# Swapping side chains on a minibinder for an Lrp/AsnC regulator

The target is an Lrp/AsnC family transcriptional regulator from Bacteroidota, the regulator for asnA, asnC and gidA.

Target sequence: MYDLYLKKSRNNKTMEETQLDDLDYKIIKHLQSDGRMSFTEIAEDLDVAVSTIRNRYNRIIDEKILRIIGRAEPQKLGLNSYVRVMLAVKPAKKINSVIDTIKDYPEISFLAITSGKFNIELNLMCKNNNALLKRIDAINNTEGVEELQITMYLDVLKWGQ

Starting minibinder: SDDDFEFPFPLDEDMSEEEMQEVIEAAEEVFGPEAVAEFFEEGRERYELPEVVKFLAKVLNLAFALEKRGMPNTTVVLELAQ

Folding the sequences together gives this model.
């Protein structure tokens, strides 16, 4: 069991280290505040050439350090069934196959591997309870999924950013 | 293929007082009166009674649907997370 973990950790350690300097962090901070801020505005504010901002931005995006997204409020779009699902997957070696089966479901807004008996956490955001039930049934029938715990989000007070 | 499961508590209109009482009684049967009382105590800190009952009906509708589908390994949690 530990040998399998060590093997996966070794493979992950061959990934290249990303290096960010002070200017990169300042660019990221500006775009976290306003994802539509122009290169000209950032360049003026930071007193740097526009071409420098553009080149740094392109690298930051290409290396997946920053994603620029629009985040809508799901209930205002008619997505009225929003839940957290905790999965107990056994044996632990089945975690990756469960993830591979479910990761592309369009209703999943968050998906993570966690420590504990419940070792996968996800959020489902569905139009209605019938759509939610279909997806829960599909997850429950995935080999390795032993138990599900569902918590309904009654009101979302802040969306992540 | 049960795409059109009919939920016992429709949520598209305001509930009458009688309908709200029916939701509360059903929830007490499914979750127990202590859990329902805690749910109301916490919910009433932010929401008026009809809104809290509507939240409870949402949870209850899901619990009934999962029971009908025969999913005994699935738990719908009424308690707020610690």
């Amino acid at each position: 069991m530990y040998d399998l973990y060590l093997k996966k950790s070794r493979n992950n350690k061959t990934m290249e280290e990303t290096q960010l300097d002070d200017l990169d962090y300042k660019i990221i901070k500006h775009l976290q505040s306003d994802g539509r801020m122009s290169f000209t505005e950032i360049a003026e504010d930071l007193d740097v050439a526009v071409s420098t901002i553009r080149n740094r931005y392109n690298r930051i995006i290409d290396e997946k350090i920053l994603r620029i997204i629009g985040r809508a409020e799901p209930q205002k779009l008619g997505l009225n069934s929003y839940v957290r699902v905790m999965l107990a997957v056994k044996p632990a070696k089945k975690i990756n196959s469960v993830i591979d089966t479910i990761k592309d479901y369009p209703e999943i807004s968050f998906l993570a591997i966690t420590s504990g008996k419940f070792n996968i956490e996800l959020n489902l955001m569905c139009k209605n309870n019938n759509a939610l039930l279909k997806r829960i049934d599909a997850i429950n029938n995935t080999e390795g999924v032993e138990e599900l715990q569902i918590t309904m989000y009654l009101d979302v007070l802040k969306w992540g950013q | 293929s049960d795409d059109d499961f009919e939920f016992p508590f429709p949520l598209d209109e305001d509930m009458s007082e009688e309908e709200m009482q029916e939701v509360i009684e059903a929830a007490e049967e499914v979750f127990g009166p202590e859990a329902v009382a805690e749910f109301f105590e916490e919910g009433r800190e932010r929401y008026e009674l009809p809104e809290v009952v509507k939240f409870l009906a949402k949870v209850l509708n899901l619990a009934f649907a999962l029971e009908k589908r025969g999913m005994p390994n699935t738990t719908v949690v009424l308690e707020l997370a610690q």

Every structure and effect described here is computed by a predictive model rather than measured.

## Step 1: F7D+T74A

Against the target, F7D+T74A makes for a better predicted binder. The binder's loop residue Phe7 rests against target Asn129, Asn130 and Leu133, whereas Asp7 only grazes Asn129. On the binder's strand, Ala74 keeps threonine's contact with target Leu148 but gives up Ile150, which binder Leu66 now reaches. Smaller side chains may let their neighbors settle in, though neither swap can be credited alone. This becomes the baseline.

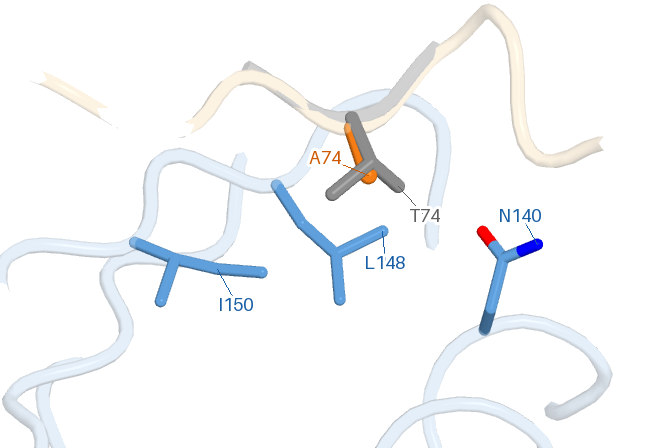
T74A near target Asn140, Leu148 and Ile150, with the old side chain in gray, the new one in orange and target residues in blue. Here and below, any dashes link polar atoms that lie close in one sampled model; the text goes by what most predictions agree on, which may be fewer bonds.

## Step 2: L62Y+R69K

The predicted effect of L62Y+R69K on affinity is detrimental. Both swaps sit in the binder's third helix. Tyr62 keeps leucine's contacts and adds target Ile150, while Lys69 trades arginine's contact with target Lys134 for a salt bridge to Asp137. These apparent gains do not explain the decline, and the baseline stays.

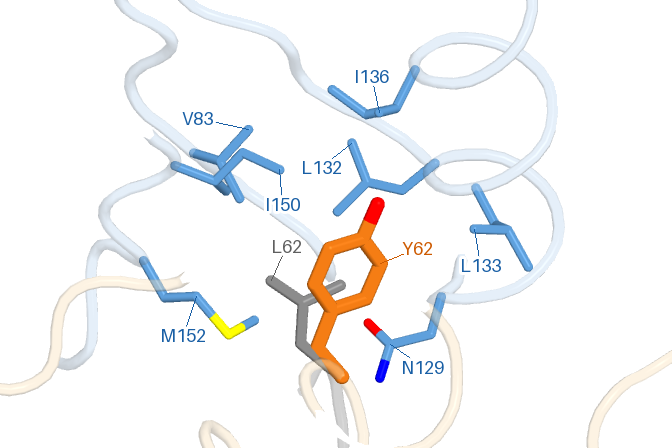
L62Y among target residues including Leu132, Leu133, Ile150 and Met152.

## Step 3: F5V+Y47H

Placed in the baseline, F5V+Y47H seems favorable to predicted binding. In the binder's opening loop, Val5 preserves the backbone hydrogen bond to target Asn130 and adds packing against Leu133. The binder's His47, in a later loop, hydrogen bonds to target Asp155 as tyrosine does, and also meets Leu154.

Nearby, binder Arg46 picks up target Leu157, and binder Phe55 gains target Met152 and Tyr153. A more compact polar ring may allow a closer fit here. Both swaps carry forward.

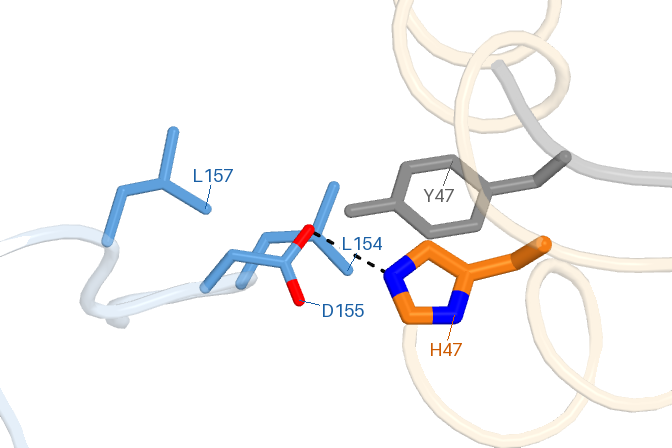
Y47H beside target Leu154, Asp155 and Leu157.

## Step 4: D7S+L66F+M71I

D7S+L66F+M71I makes for a far worse binder in the prediction. In the binder's third helix, Phe66 extends leucine's reach from target Leu133 to Ile136 and Ile150. In the following loop, Ile71 keeps methionine's contact with target Asp137 but exchanges Leu133 for Asn140.

Meanwhile, binder Ser7 has no stable partner, and Asp4 and Val5 both let go of the target. Losing that opening loop may outweigh the extra packing. The swaps are dropped.

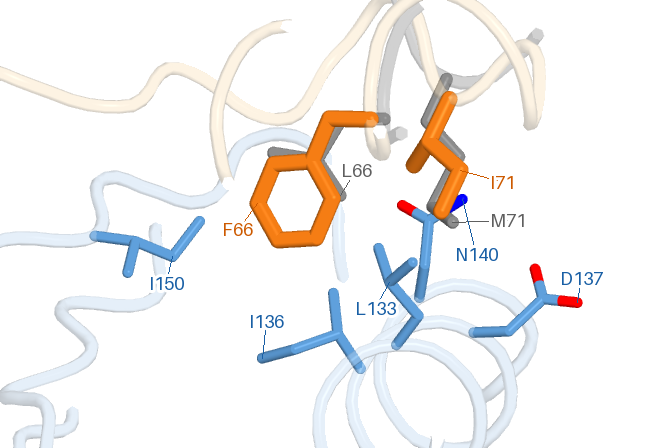
L66F+M71I with target Leu133, Ile136, Asp137, Asn140 and Ile150.

## Step 5: V59M+R69W+N73S

For affinity, V59M+R69W+N73S is expected to be detrimental. Binder Met59 touches target Met152 just as valine does. The baseline's Arg69 by now forms a salt bridge with target Asp137, which neutral Trp69 replaces with a hydrogen bond and packing. In the binder's loop, the shorter Ser73 loses asparagine's hydrogen bond to the backbone of target Glu146. Either polar loss could matter, and the baseline holds.

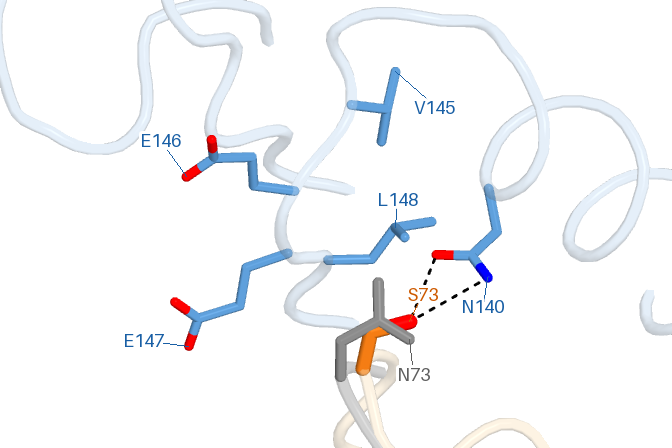
N73S near target Asn140 and the stretch from Val145 to Leu148.

## Step 6: R46M+R69Y

It seems that R46M+R69Y is unfavorable to modelled binding. Met46, in the binder's second helix, retains arginine's contact with target Leu157. Binder Tyr69 lies against target Leu133 and Asp137 but cannot supply the salt bridge. Removing positive charge beside an aspartate is a plausible cost, although binder His47, Lys58 and Val77 also lose contacts. Neither swap is kept.

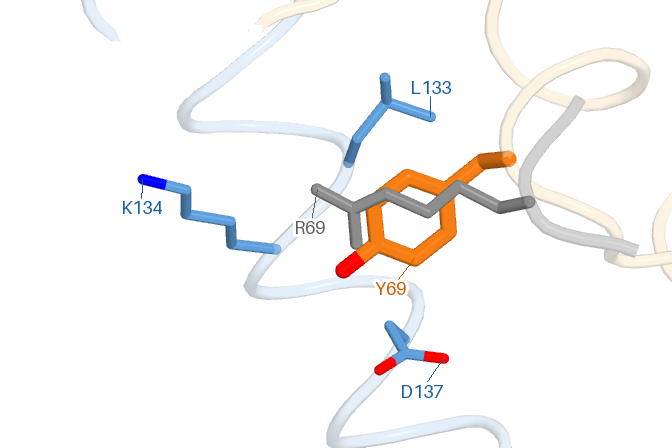
R69Y beside target Leu133, Lys134 and Asp137.

## Step 7: F39Q+E48S+A65G

Against the target, F39Q+E48S+A65G is predicted to make a better binder. In the binder's helices, Gln39 largely gives up phenylalanine's contact with target Leu154, and Gly65 mostly loses alanine's with target Leu133. Binder loop position 48 has no lasting contact either way.

The gains appear elsewhere. Binder Asp4 forms a salt bridge with target Lys134, while binder Leu62 and Leu66 regain target Leu133 and Ile150, respectively. Trimming the surroundings may let these leucines seat better. All three swaps enter the baseline.

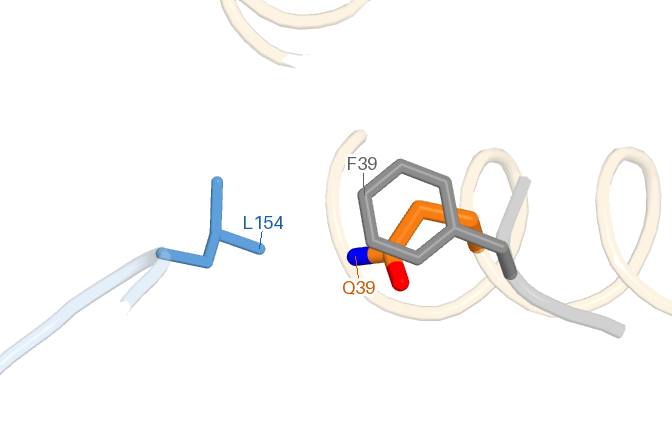
F39Q next to target Leu154.

## Step 8: D4S+F55Y+K58L

The computed effect of D4S+F55Y+K58L on affinity is strongly detrimental. Binder Ser4 loses the salt bridge to target Lys134. In the binder's third helix, Tyr55 keeps target Leu154 but sheds Met152 and Tyr153. Binder Leu58 still touches target Met152, without lysine's hydrogen bonds to target Asn80 and Asn129. Each swap removes something, so the damage may be cumulative. The baseline is unchanged.

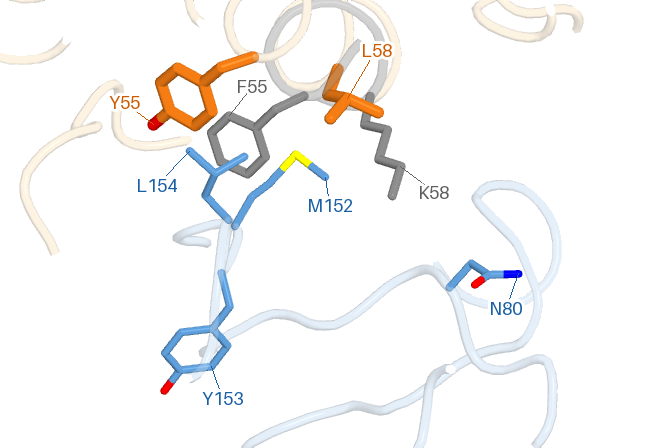
F55Y+K58L with target Asn80, Met152, Tyr153 and Leu154.

## Step 9: F40M+L60I

In the baseline, F40M+L60I seems inconsequential for predicted binding. These positions, in the binder's second and third helices, make no persistent target contact before or after. Both stay hydrophobic, which probably helps the fold tolerate them. The swaps are not carried forward.

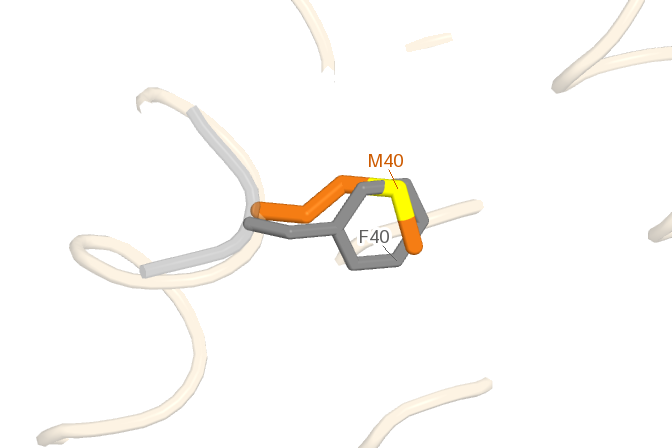
F40M, with no target residue close enough to draw.

## Step 10: N61Q+L80S

N61Q+L80S makes for an essentially unchanged binder in the prediction. In the binder's third helix, Asn61 only brushes target Asn129, while the longer Gln61 hydrogen bonds to it. Binder loop position 80 has no regular partner in either form. However, binder Asp4 loses its contacts and Val5 its backbone hydrogen bond, so gains and losses may cancel. The baseline stays.

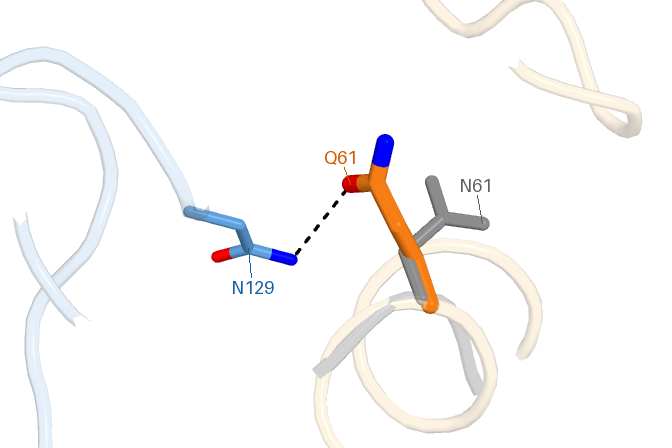
N61Q beside target Asn129.

## Step 11: D7Q+M71F

The expected effect of D7Q+M71F on affinity is severely detrimental. The binder's flexible Met71 lies across target Ile136, Asp137 and Asn140, but the stiffer Phe71 retains only Asp137. Binder Gln7 loses aspartate's faint contact with target Asn129, and the opening loop's bonds to target Asn130 and Lys134 disappear. As in step 4, positions 7 and 71 change together, so either could be responsible. Both swaps are discarded.

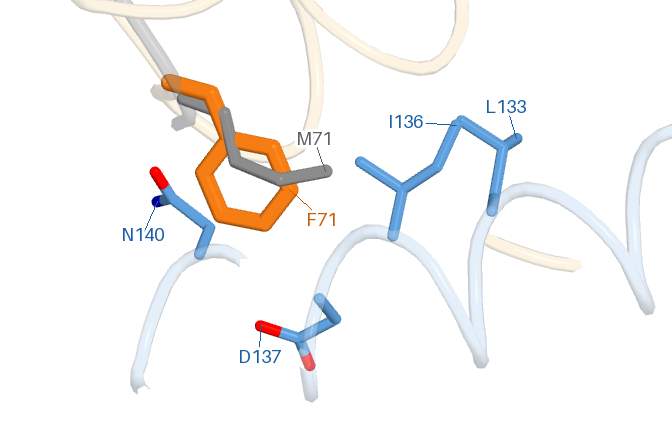
M71F near target Leu133, Ile136, Asp137 and Asn140.

## Step 12: G43A+V59P

G43A+V59P appears unfavorable to computed binding. In the binder's second helix, Ala43 loses glycine's glancing contact with target Leu154. Binder Pro59 only skims target Met152, where valine packs, and binder Phe55 loses that methionine too. Proline cannot donate a backbone hydrogen bond, so it may distort the third helix. The baseline stands.

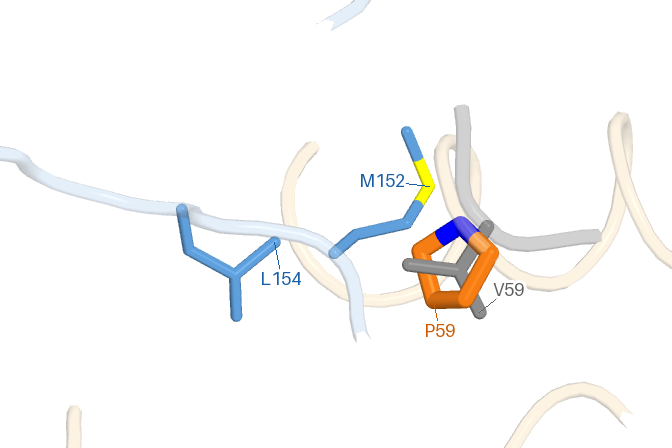
V59P near target Met152 and Leu154.

## Step 13: D4L+L66F

Against the target, D4L+L66F makes for a worse predicted binder. Binder Leu4 still meets target Asn130 but cannot form a salt bridge with Lys134. Binder Phe66 touches target Leu133, Ile136 and Ile150, all of which leucine already reaches. The pair seems to give up a charge interaction for redundant bulk, despite a new hydrogen bond from binder Asp7 to target Asn129. It is not kept.

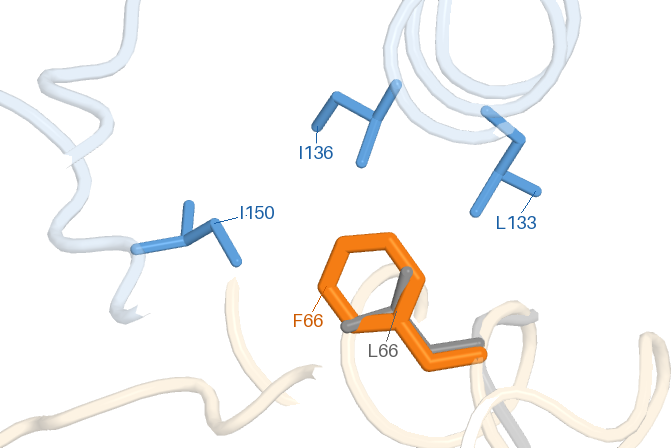
L66F against target Leu133, Ile136 and Ile150.

## Step 14: R46K+F55Y+R69E

The modelled effect of R46K+F55Y+R69E on affinity is detrimental. Binder Lys46 scarcely reaches arginine's partner, target Leu157. Binder Tyr55 gains a hydrogen bond to the backbone of target Met152 but loses Tyr153. Binder Glu69 leaves target Leu133 and Asp137 altogether, plausibly through charge repulsion. A salt bridge appears between binder Glu79 and target Arg84, while the one from binder Asp4 breaks. The baseline remains.

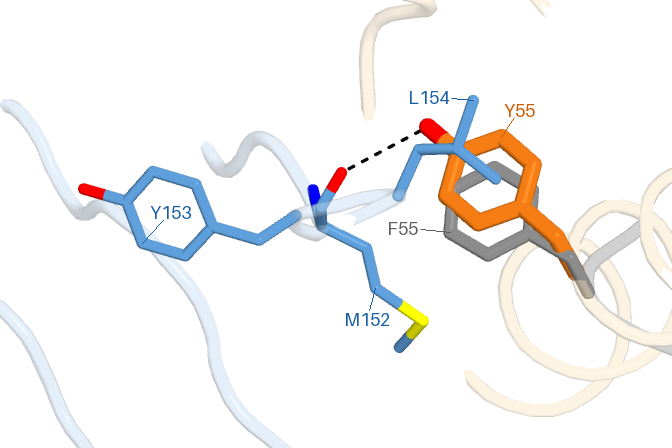
F55Y beside target Met152, Tyr153 and Leu154.

## Step 15: Q39F+H47Y+R69K

Placed in the baseline, Q39F+H47Y+R69K looks unfavorable to predicted binding. The first two swaps restore the binder's starting residues: Phe39 regains target Leu154, while Tyr47 loses it and keeps target Asp155. Binder Phe55 also slips off target Met152 and Tyr153, undoing gains from step 3. Binder Lys69 forms no salt bridge with target Asp137 here, suggesting that charge alone does not replace arginine. None of the swaps is retained.

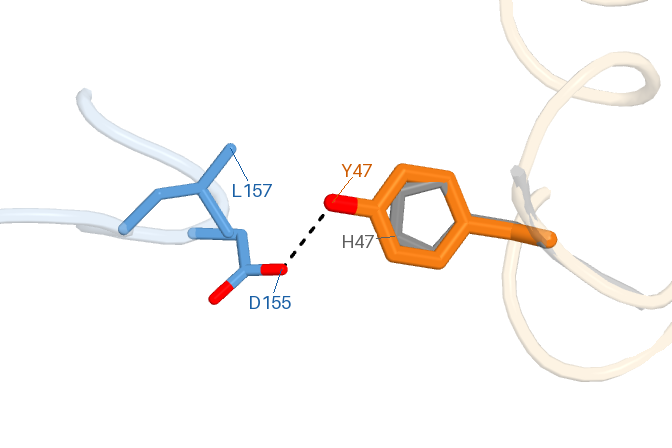
H47Y near target Asp155 and Leu157, with the old binder laid onto the new pose.

## Step 16: K58F+L62G

K58F+L62G is expected to make a worse binder. Binder Phe58 rests on target Ser81 and Met152 but lacks lysine's hydrogen bonds. Binder Gly62 makes only marginal contacts where leucine fits against target Leu132, Leu133 and Met152, probably leaving a gap in the hydrophobic center. The baseline is kept.

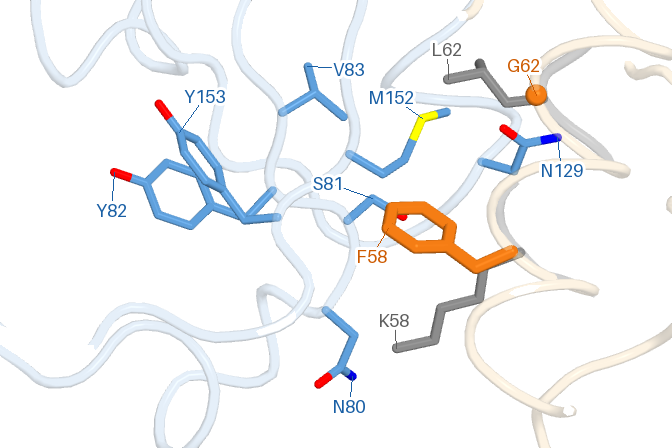
K58F+L62G among target residues including Asn80, Ser81, Asn129 and Met152.

## What this target wants from a binder

The best design is the baseline from step 7, carrying F5V+F7D+F39Q+Y47H+E48S+A65G+T74A. It is predicted to bind far better than the start, with a confidently modelled interface.

Final sequence: SDDDVEDPFPLDEDMSEEEMQEVIEAAEEVFGPEAVAEQFEEGRERHSLPEVVKFLAKVLNLAFGLEKRGMPNATVVLELAQ

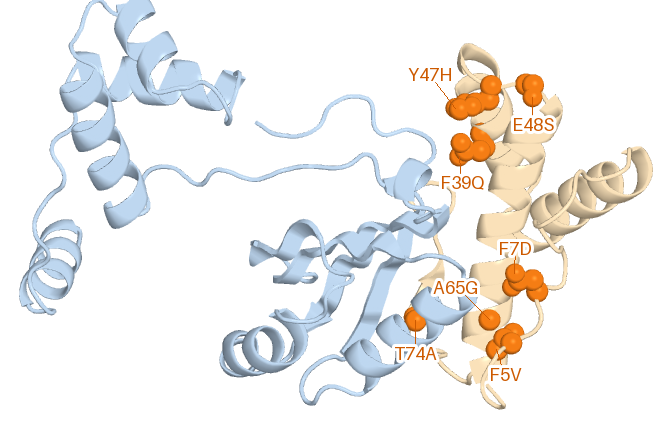
The final complex, with the target in pale blue, the binder in pale orange and side chains that differ from the start as orange spheres.

The predictions favor a hydrophobic center of moderate bulk. Binder Phe55, Val59, Leu62 and Leu66 cover a target patch around Leu133, Ile150 and Met152, while the binder's flexible Met71 lies along the target's helix. Binder Asn73, Thr75 and Val77 pair backbone to backbone with target Leu148 and Ile150, with the asparagine adding hydrogen bonds to target Asn140 and Glu146.

Around that center, they favor matched polar partners: binder Asp4 with target Lys134, binder Arg69 with target Asp137, binder His47 with target Asp155, and binder Lys58 with the backbone of target Asn80. Binder Val5 and Arg46 add packing at the edges. Smaller residues at binder positions 7, 39, 65 and 74 accompany improvements even as their own contacts fade.

Because the swaps come in groups, individual preferences remain inferences. Still, the predictions favor avoiding new aromatic rings at binder positions 62, 66 and 71, tyrosine at 55, proline at 59 and glycine at 62. They also favor leaving the binder's Asp4, Lys58 and Arg69 in place, with its opening loop held against the target.